Mutating a nanobody against an FHA domain protein

The target is an FHA domain-containing protein from Chloroflexota.

Target sequence: MIALSSLHDIVAACANAAPLGIGGLAGLLGLFSRRRSPRAPAAYLLIGGKRFPLNEPIRLGRTSWYRITGKSVADLAEDHAEIFRAPDGMWEARLLEGEHMFVDGRRSRHNRLRSGATISLGKSQQVVFQFVLQN

Starting nanobody, numbered sequentially along the chain: QVQLQESGGGLVQPGGSLRLSCAASGTVLIDNTVGWYRQAPGKERELVASITRGDRIYYAESVEGRFTISRDNVKNTLYLQMNSLKPEDTAMYYCRDLVSGSWGQGTQVTVSS

This is the structural model for those sequences.
Amino acid sequence: MIALSSLHDIVAACANAAPLGIGGLAGLLGLFSRRRSPRAPAAYLLIGGKRFPLNEPIRLGRTSWYRITGKSVADLAEDHAEIFRAPDGMWEARLLEGEHMFVDGRRSRHNRLRSGATISLGKSQQVVFQFVLQN
Amino acid sequence: QVQLQESGGGLVQPGGSLRLSCAASGTVLIDNTVGWYRQAPGKERELVASITRGDRIYYAESVEGRFTISRDNVKNTLYLQMNSLKPEDTAMYYCRDLVSGSWGQGTQVTVSS
């Protein structure tokens, strides 16, 4: 059986029209019921030198930034930007309600993220963090 | 511990120039994205200029063409050359390591006749 977190339910739903005849058979598609592929690198944000795991898409904005750092930043929108994993497995950042995002110094509305990318939000760019992939 | 120490601020007349320095220890500036921020009275701290590890440079629109960011790998020091200073440039200027989030203590720049 598939026994995983909410992320895994999305993957399973896409895979599953497979009707299993029952019993603990090889009819559970052996490939899918045994998730033995090499583990994808762990993704996290470095904020102020601390690691914040990315187990699911995260929306960053005024409230969430305050919750993470204790700092209120006026030029953040409430849902300023999103860090998410695209269907092809790559992580991306995109603006939601915010007007300013920078990836490695370039203003962008939407960008693929490579490990080590520095992201800032807001026109003042006081909100800064790094995206990292690590085994 | 990352430590950042700014210097070079002062009082200067409009149209004048200053060069700010930020000496770093506990980190290697050339390997990081680093920048200068400023905070005027009653305003939020804002990024003025930054330089990435790959030497990509950003300037805020209000200072582009007048300010120049640079760094010296041998001295592990970040610089901000400020030319054609205006009263609006009056602020406390801070060096920041954008990756660790560490700040310096700041140096005051006052542009006044």

Every structure and binding outcome here is computed, and none is measured in an experiment.

What happens with R to A at position 56, L to A at 98 and V to L at 99? The nanobody's R56, in CDR2, lies against target D104 and the like-charged R106. In CDR3, L98 rests on target V128, while V99 grazes G49 and Q130.

Prediction: A loss against the starting design, which remains the incumbent. The model finds no reliable pose, perhaps because two alanines give up too much contact surface.

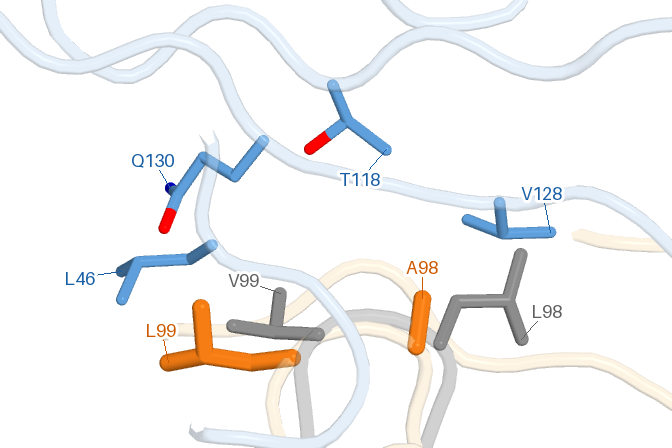
V to L at 99 and L to A at 98 near target T118, V128 and Q130, with old side chains gray, new ones orange and target residues blue. Throughout, dashed lines are the polar contacts of just the one model drawn; the text counts only contacts that most of the models share.

How about Y to F at position 58, L to F at 98 and V to Q at 99? Y58, in CDR2, leans on target F102, and the other two meet V128 and the G49/Q130 area.

Prediction: The variant is computed to be unfavorable. Its placement is uncertain, and no single mutation can be blamed.

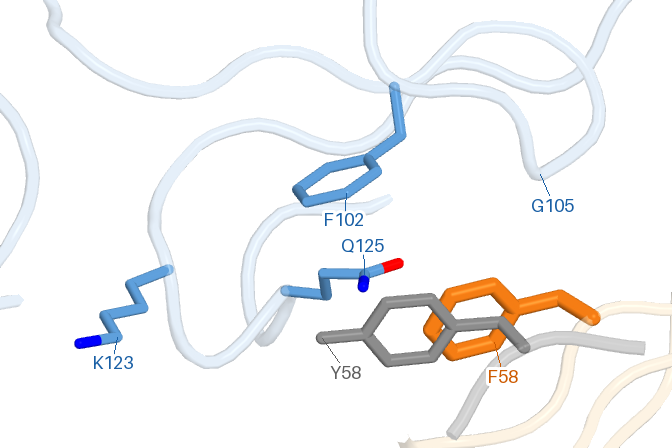
Y to F at 58, with target F102, G105, K123 and Q125.

What does Y to E at position 58 do alone? The tyrosine's partner is the aromatic target residue F102.

Prediction: Binding is less likely, by the model, and no clear pose emerges. A charged carboxylate is probably a poor partner for that nonpolar ring.

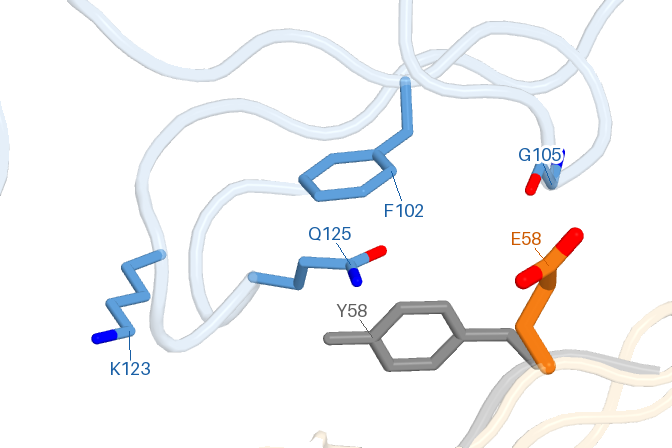
Y to E at 58, overlaid on the earlier pose, near target F102 and Q125.

Where do R to Y at position 56 and L to Y at 98 lead? The arginine touches target D104 and R106, and the leucine touches V128.

Prediction: To a predicted loss, with no settled pose. Removing the positive charge near R106 is not enough in this pairing, and a ring may fit poorly at 98.

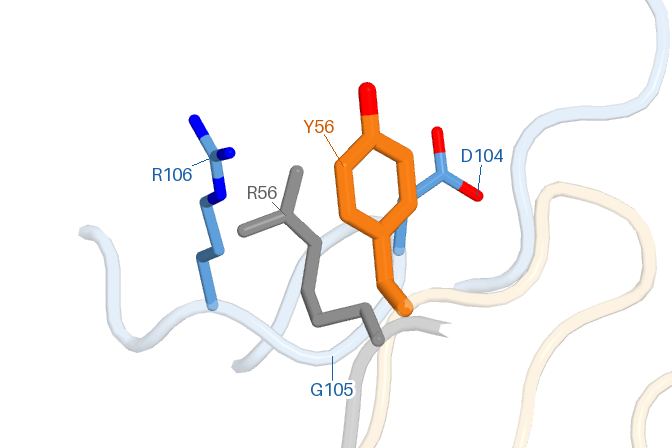
R to Y at 56, beside target D104, G105 and R106.

What about R to L at position 96? This CDR3 arginine hydrogen-bonds to the backbone of target Q126.

Prediction: The mutation is computed to be unfavorable, and the model cannot place the nanobody reliably. Leucine's side chain cannot donate a hydrogen bond, a likely reason.

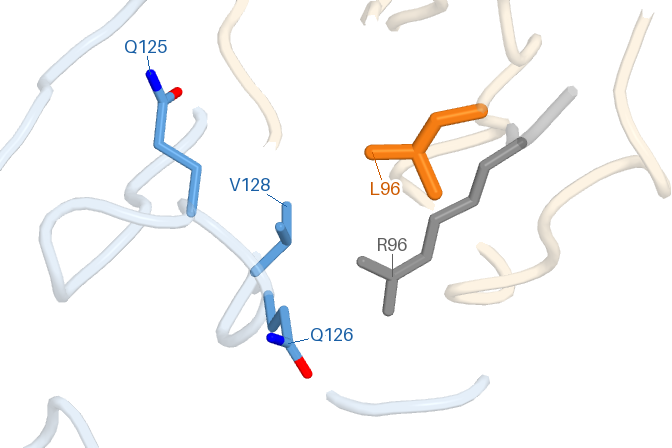
R to L at 96, near target Q125, Q126 and V128.

How does R to Y at position 56 fare with Y to H at 58? These residues cover target D104 and R106, and F102, respectively.

Prediction: The pair is less likely to bind, by the model. Without a dependable pose, the cause stays open.

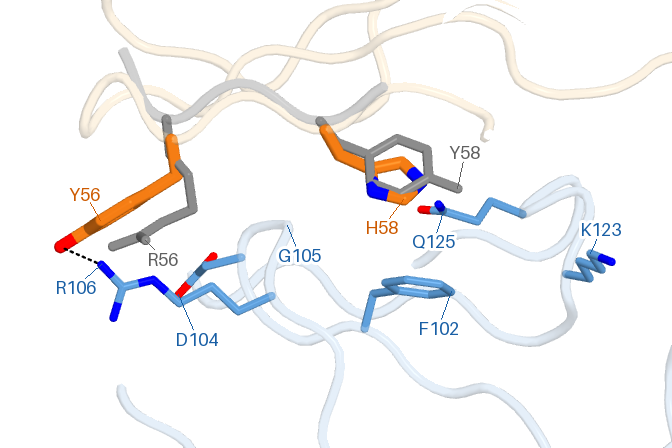
Y to H at 58 and R to Y at 56, with target F102, D104 and R106.

What follows from R to E at position 56 and V to H at 99? R56 sits between opposite target charges, D104 and R106, while V99 brushes G49 and Q130.

Prediction: A computed loss, with the binding arrangement unresolved. Glutamate might trade repulsion from R106 for repulsion from D104, though the histidine could also be responsible.

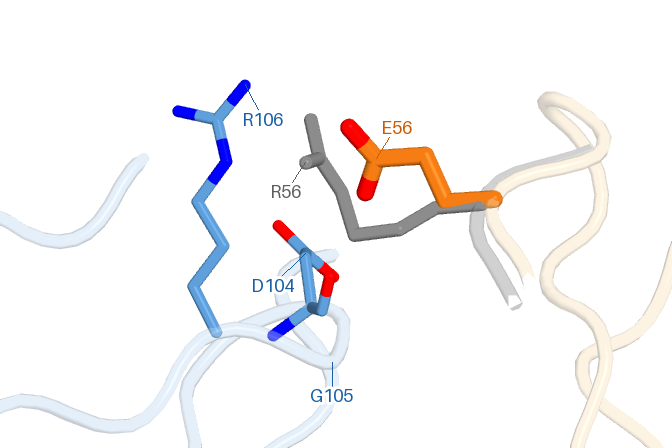
R to E at 56, overlaid on the earlier pose, near target D104 and R106.

What is the effect of V to S at position 99 alone? The valine only skims target G49 and Q130.

Prediction: It is computed to be unfavorable, with no trustworthy pose. Such faint contacts do not explain this, but valine's branched side chain may help shape CDR3.

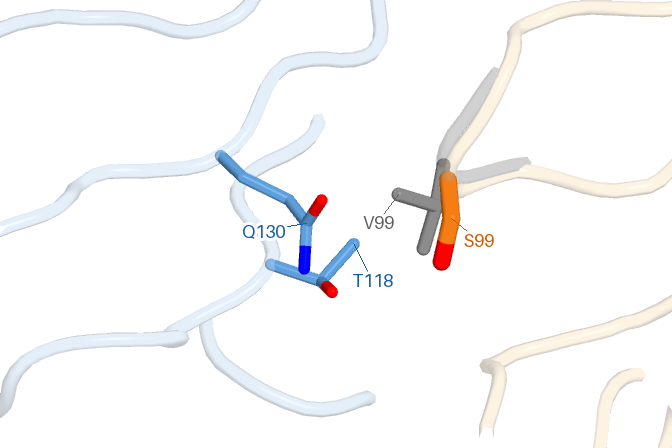
V to S at 99, near target T118 and Q130.

What comes of T to W at position 33, Y to N at 58 and S to T at 100? T33, in CDR1, just reaches target T118. Y58 rests on F102, and S100, in CDR3, grazes G48 and G49.

Prediction: A large predicted gain, and all three mutations enter the new incumbent. W33 spreads across target T118, I119, V128, F129 and Q130, all in strands. N58 meets G105 and hydrogen-bonds to Q125, while T100 remains peripheral. The broad indole ring is the likeliest contributor, covering surface that threonine cannot reach, although this variant does not isolate it.

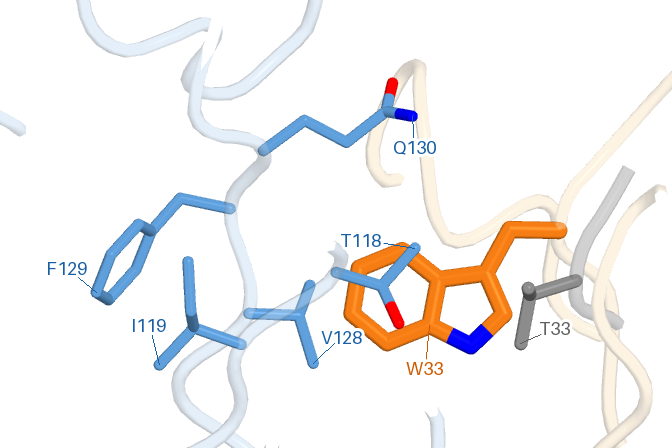
T to W at 33, with target T118, I119, V128, F129 and Q130.

How does V to R at position 99 play out? In this incumbent, V99 makes a backbone-to-backbone hydrogen bond with target G49.

Prediction: Binding is far less likely, by the model, and the pose becomes uncertain. Arginine has the same backbone atoms, so valine's role may be to hold them in position.

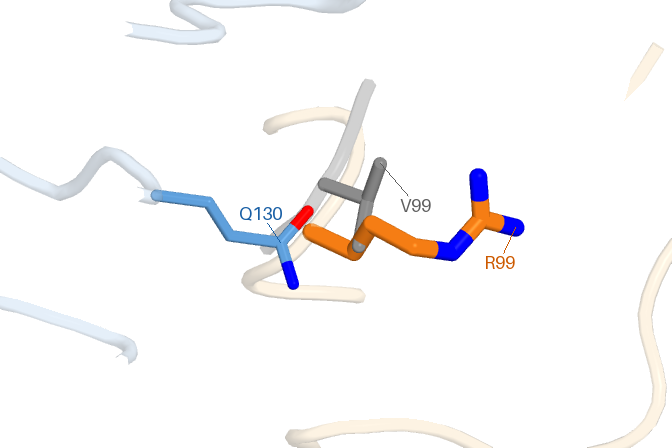
V to R at 99, near target Q130.

What happens with I to N at position 57 and T to L at 100? I57, in CDR2, lightly touches target G105, as T100 does G48 and G49.

Prediction: The pair is computed to be favorable, and both mutations are carried forward. N57 has no lasting target contact and L100 still only grazes the glycines, so the contacts leave this gain unexplained.

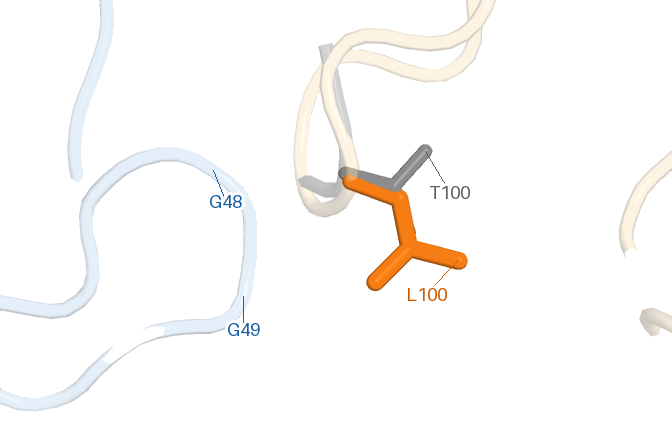
T to L at 100, beside target G48 and G49.

What does L to Y at position 98 do by itself? The leucine sits against target V128.

Prediction: It brings a large predicted loss and no reliable pose. Leucine suits a small hydrophobic partner like valine, whereas a rigid, longer ring may not fit.

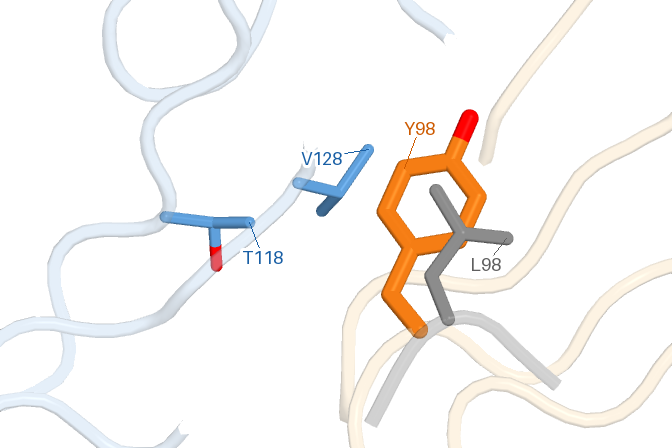
L to Y at 98, near target T118 and V128.

How about R to N at position 56, N to W at 57 and V to N at 99? R56 now lies against target D104, N57 has no regular partner, and V99 bonds to the G49 backbone.

Prediction: The variant is much less likely to bind, by the model, and its placement is unclear. Losing V99 is a plausible cause, given the single mutations there.

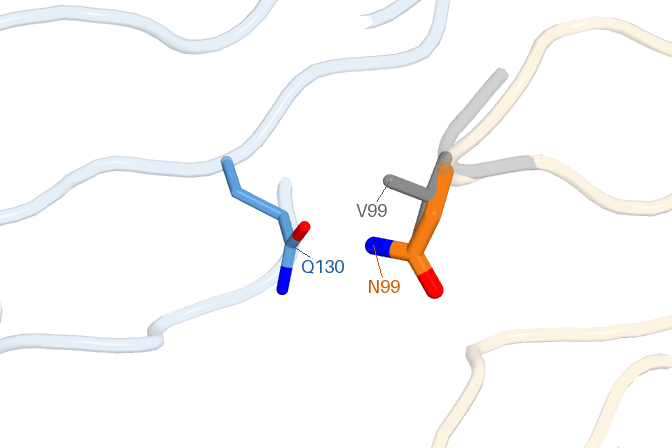
V to N at 99, overlaid on the earlier pose, near target Q130.

Where do L to F at position 98 and V to E at 99 leave the design? The old residues contact target V128 and the G49 backbone, respectively.

Prediction: The combination is computed to be strongly unfavorable, without a convincing pose. Both positions have already proved sensitive, so either mutation could be responsible.

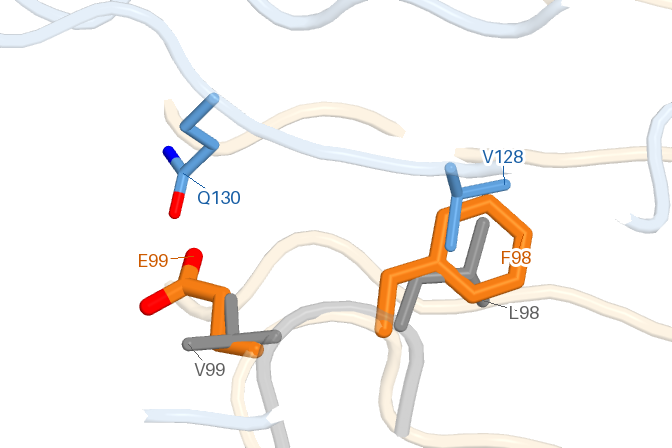
V to E at 99 and L to F at 98, overlaid on the earlier pose, near target V128 and Q130.

What about G to L at position 101? This CDR3 glycine makes no consistent contact with the target.

Prediction: A predicted gain makes this the incumbent. L101 nestles against target G48 and the helix residue W65. The nanobody's V99 adds a backbone hydrogen bond to G48, and framework Y37 now presses on target Q125 and Q126, although N58 loses its bond to Q125. Leucine probably supplies hydrophobic contact with the tryptophan and may also steady the loop.

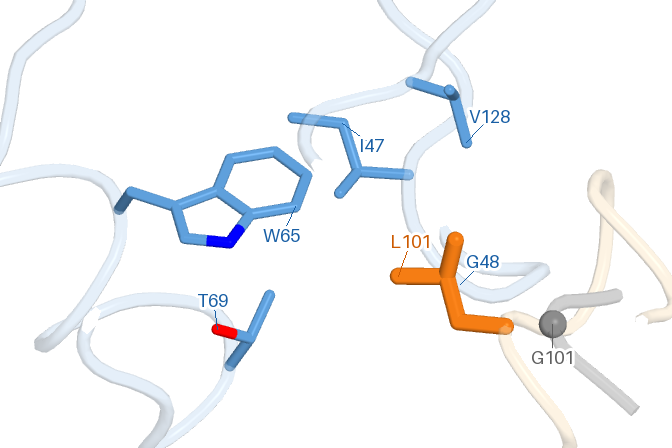
G to L at 101, with target I47, G48, W65 and T69.

What results from N to L at position 58, L to Y at 100 and L to Y at 101? N58 touches target G105, L100 skims G48 and G49, and L101 rests on G48 and W65.

Prediction: A large computed loss, with no dependable pose. Two neighboring tyrosines may crowd the target's glycine loop, but the change at 58 could matter too.

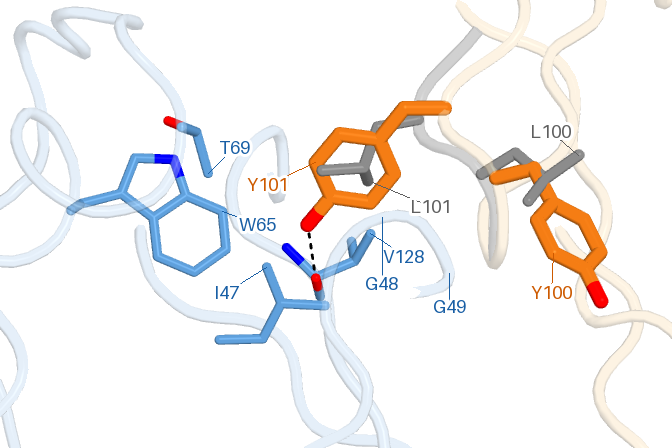
L to Y at both 100 and 101, near target G48, G49 and W65.

How do N to S at position 58, R to Y at 96 and L to P at 101 fare? N58 meets target G105, R96 bonds to the Q126 backbone, and L101 contacts G48 and W65.

Prediction: Binding is far less likely, by the model. S58 hydrogen-bonds to the target's G105 backbone, Y96 shifts to V128, and P101 touches G48 and G49 but not W65. The nanobody's L98 gains target F129, yet W33 loses F129 and Q130, and Y37 no longer presses on Q125. The new contacts apparently fail to make up for those lost.

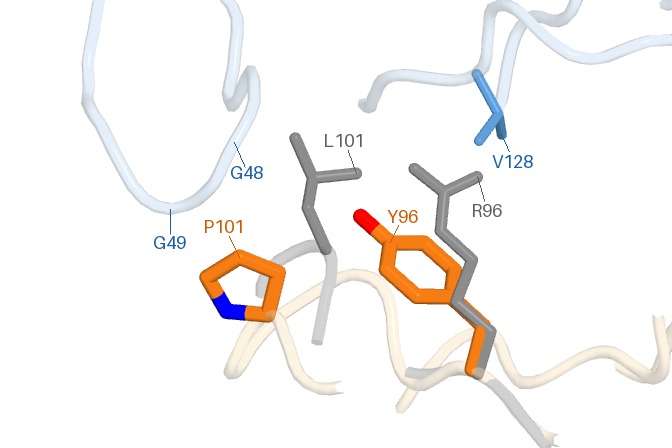
L to P at 101 and R to Y at 96, with the old binder overlaid on the new pose, near target G48, G49 and V128.

What happens with V to F at position 28, W to T at 33 and L to S at 100? V28, in CDR1, has no stable target contact. W33 covers target T118, V128, F129 and Q130, and L100 brushes G48 and G49.

Prediction: The variant is computed to be unfavorable. T33 hydrogen-bonds to target T118 and L98 gains a backbone bond to Q130, while F28 finds no partner and S100 stays marginal. Two hydrogen bonds probably cannot replace the tryptophan's broad coverage, though the other mutations may contribute.

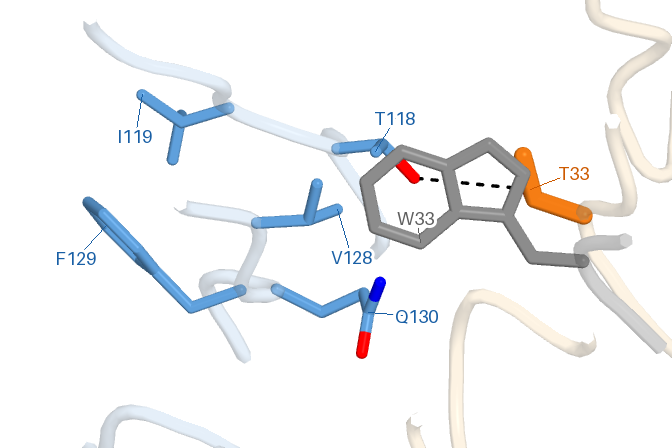
W to T at 33, with target T118, V128, F129 and Q130.

The best design overall is the incumbent carrying W33, N57, N58, L100 and L101. It has a confidently modelled interface and a large predicted gain over the start.

Final sequence: QVQLQESGGGLVQPGGSLRLSCAASGTVLIDNWVGWYRQAPGKERELVASITRGDRNNYAESVEGRFTISRDNVKNTLYLQMNSLKPEDTAMYYCRDLVLLSWGQGTQVTVSS

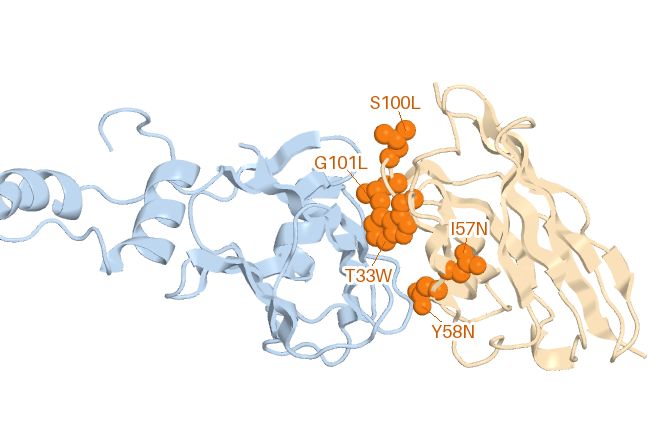
The final complex, with the target pale blue, the binder pale orange and side chains that differ from the start as orange spheres.

For this target, the predictions favor a broad aromatic side chain at binder position 33, over the strand surface of T118 and V128 to Q130. They also favor leucine at 98 against target V128, leucine at 101 against W65, and valine at 99, whose backbone pairs with G48 and G49. Arginine at 96 supplies a hydrogen bond to the target's Q126 backbone. Framework Y37, R45, E46 and L47 hold the target loop from S124 to Q126, though they were never varied. N58 beside target G105, along with N57 and L100, arrived in combinations, so their individual worth is uncertain.

The predictions argue against replacing V99, putting a ring at 98, or giving up the arginine at 96. Variants that replace R56 or L101 also lose by the model, but always alongside other mutations.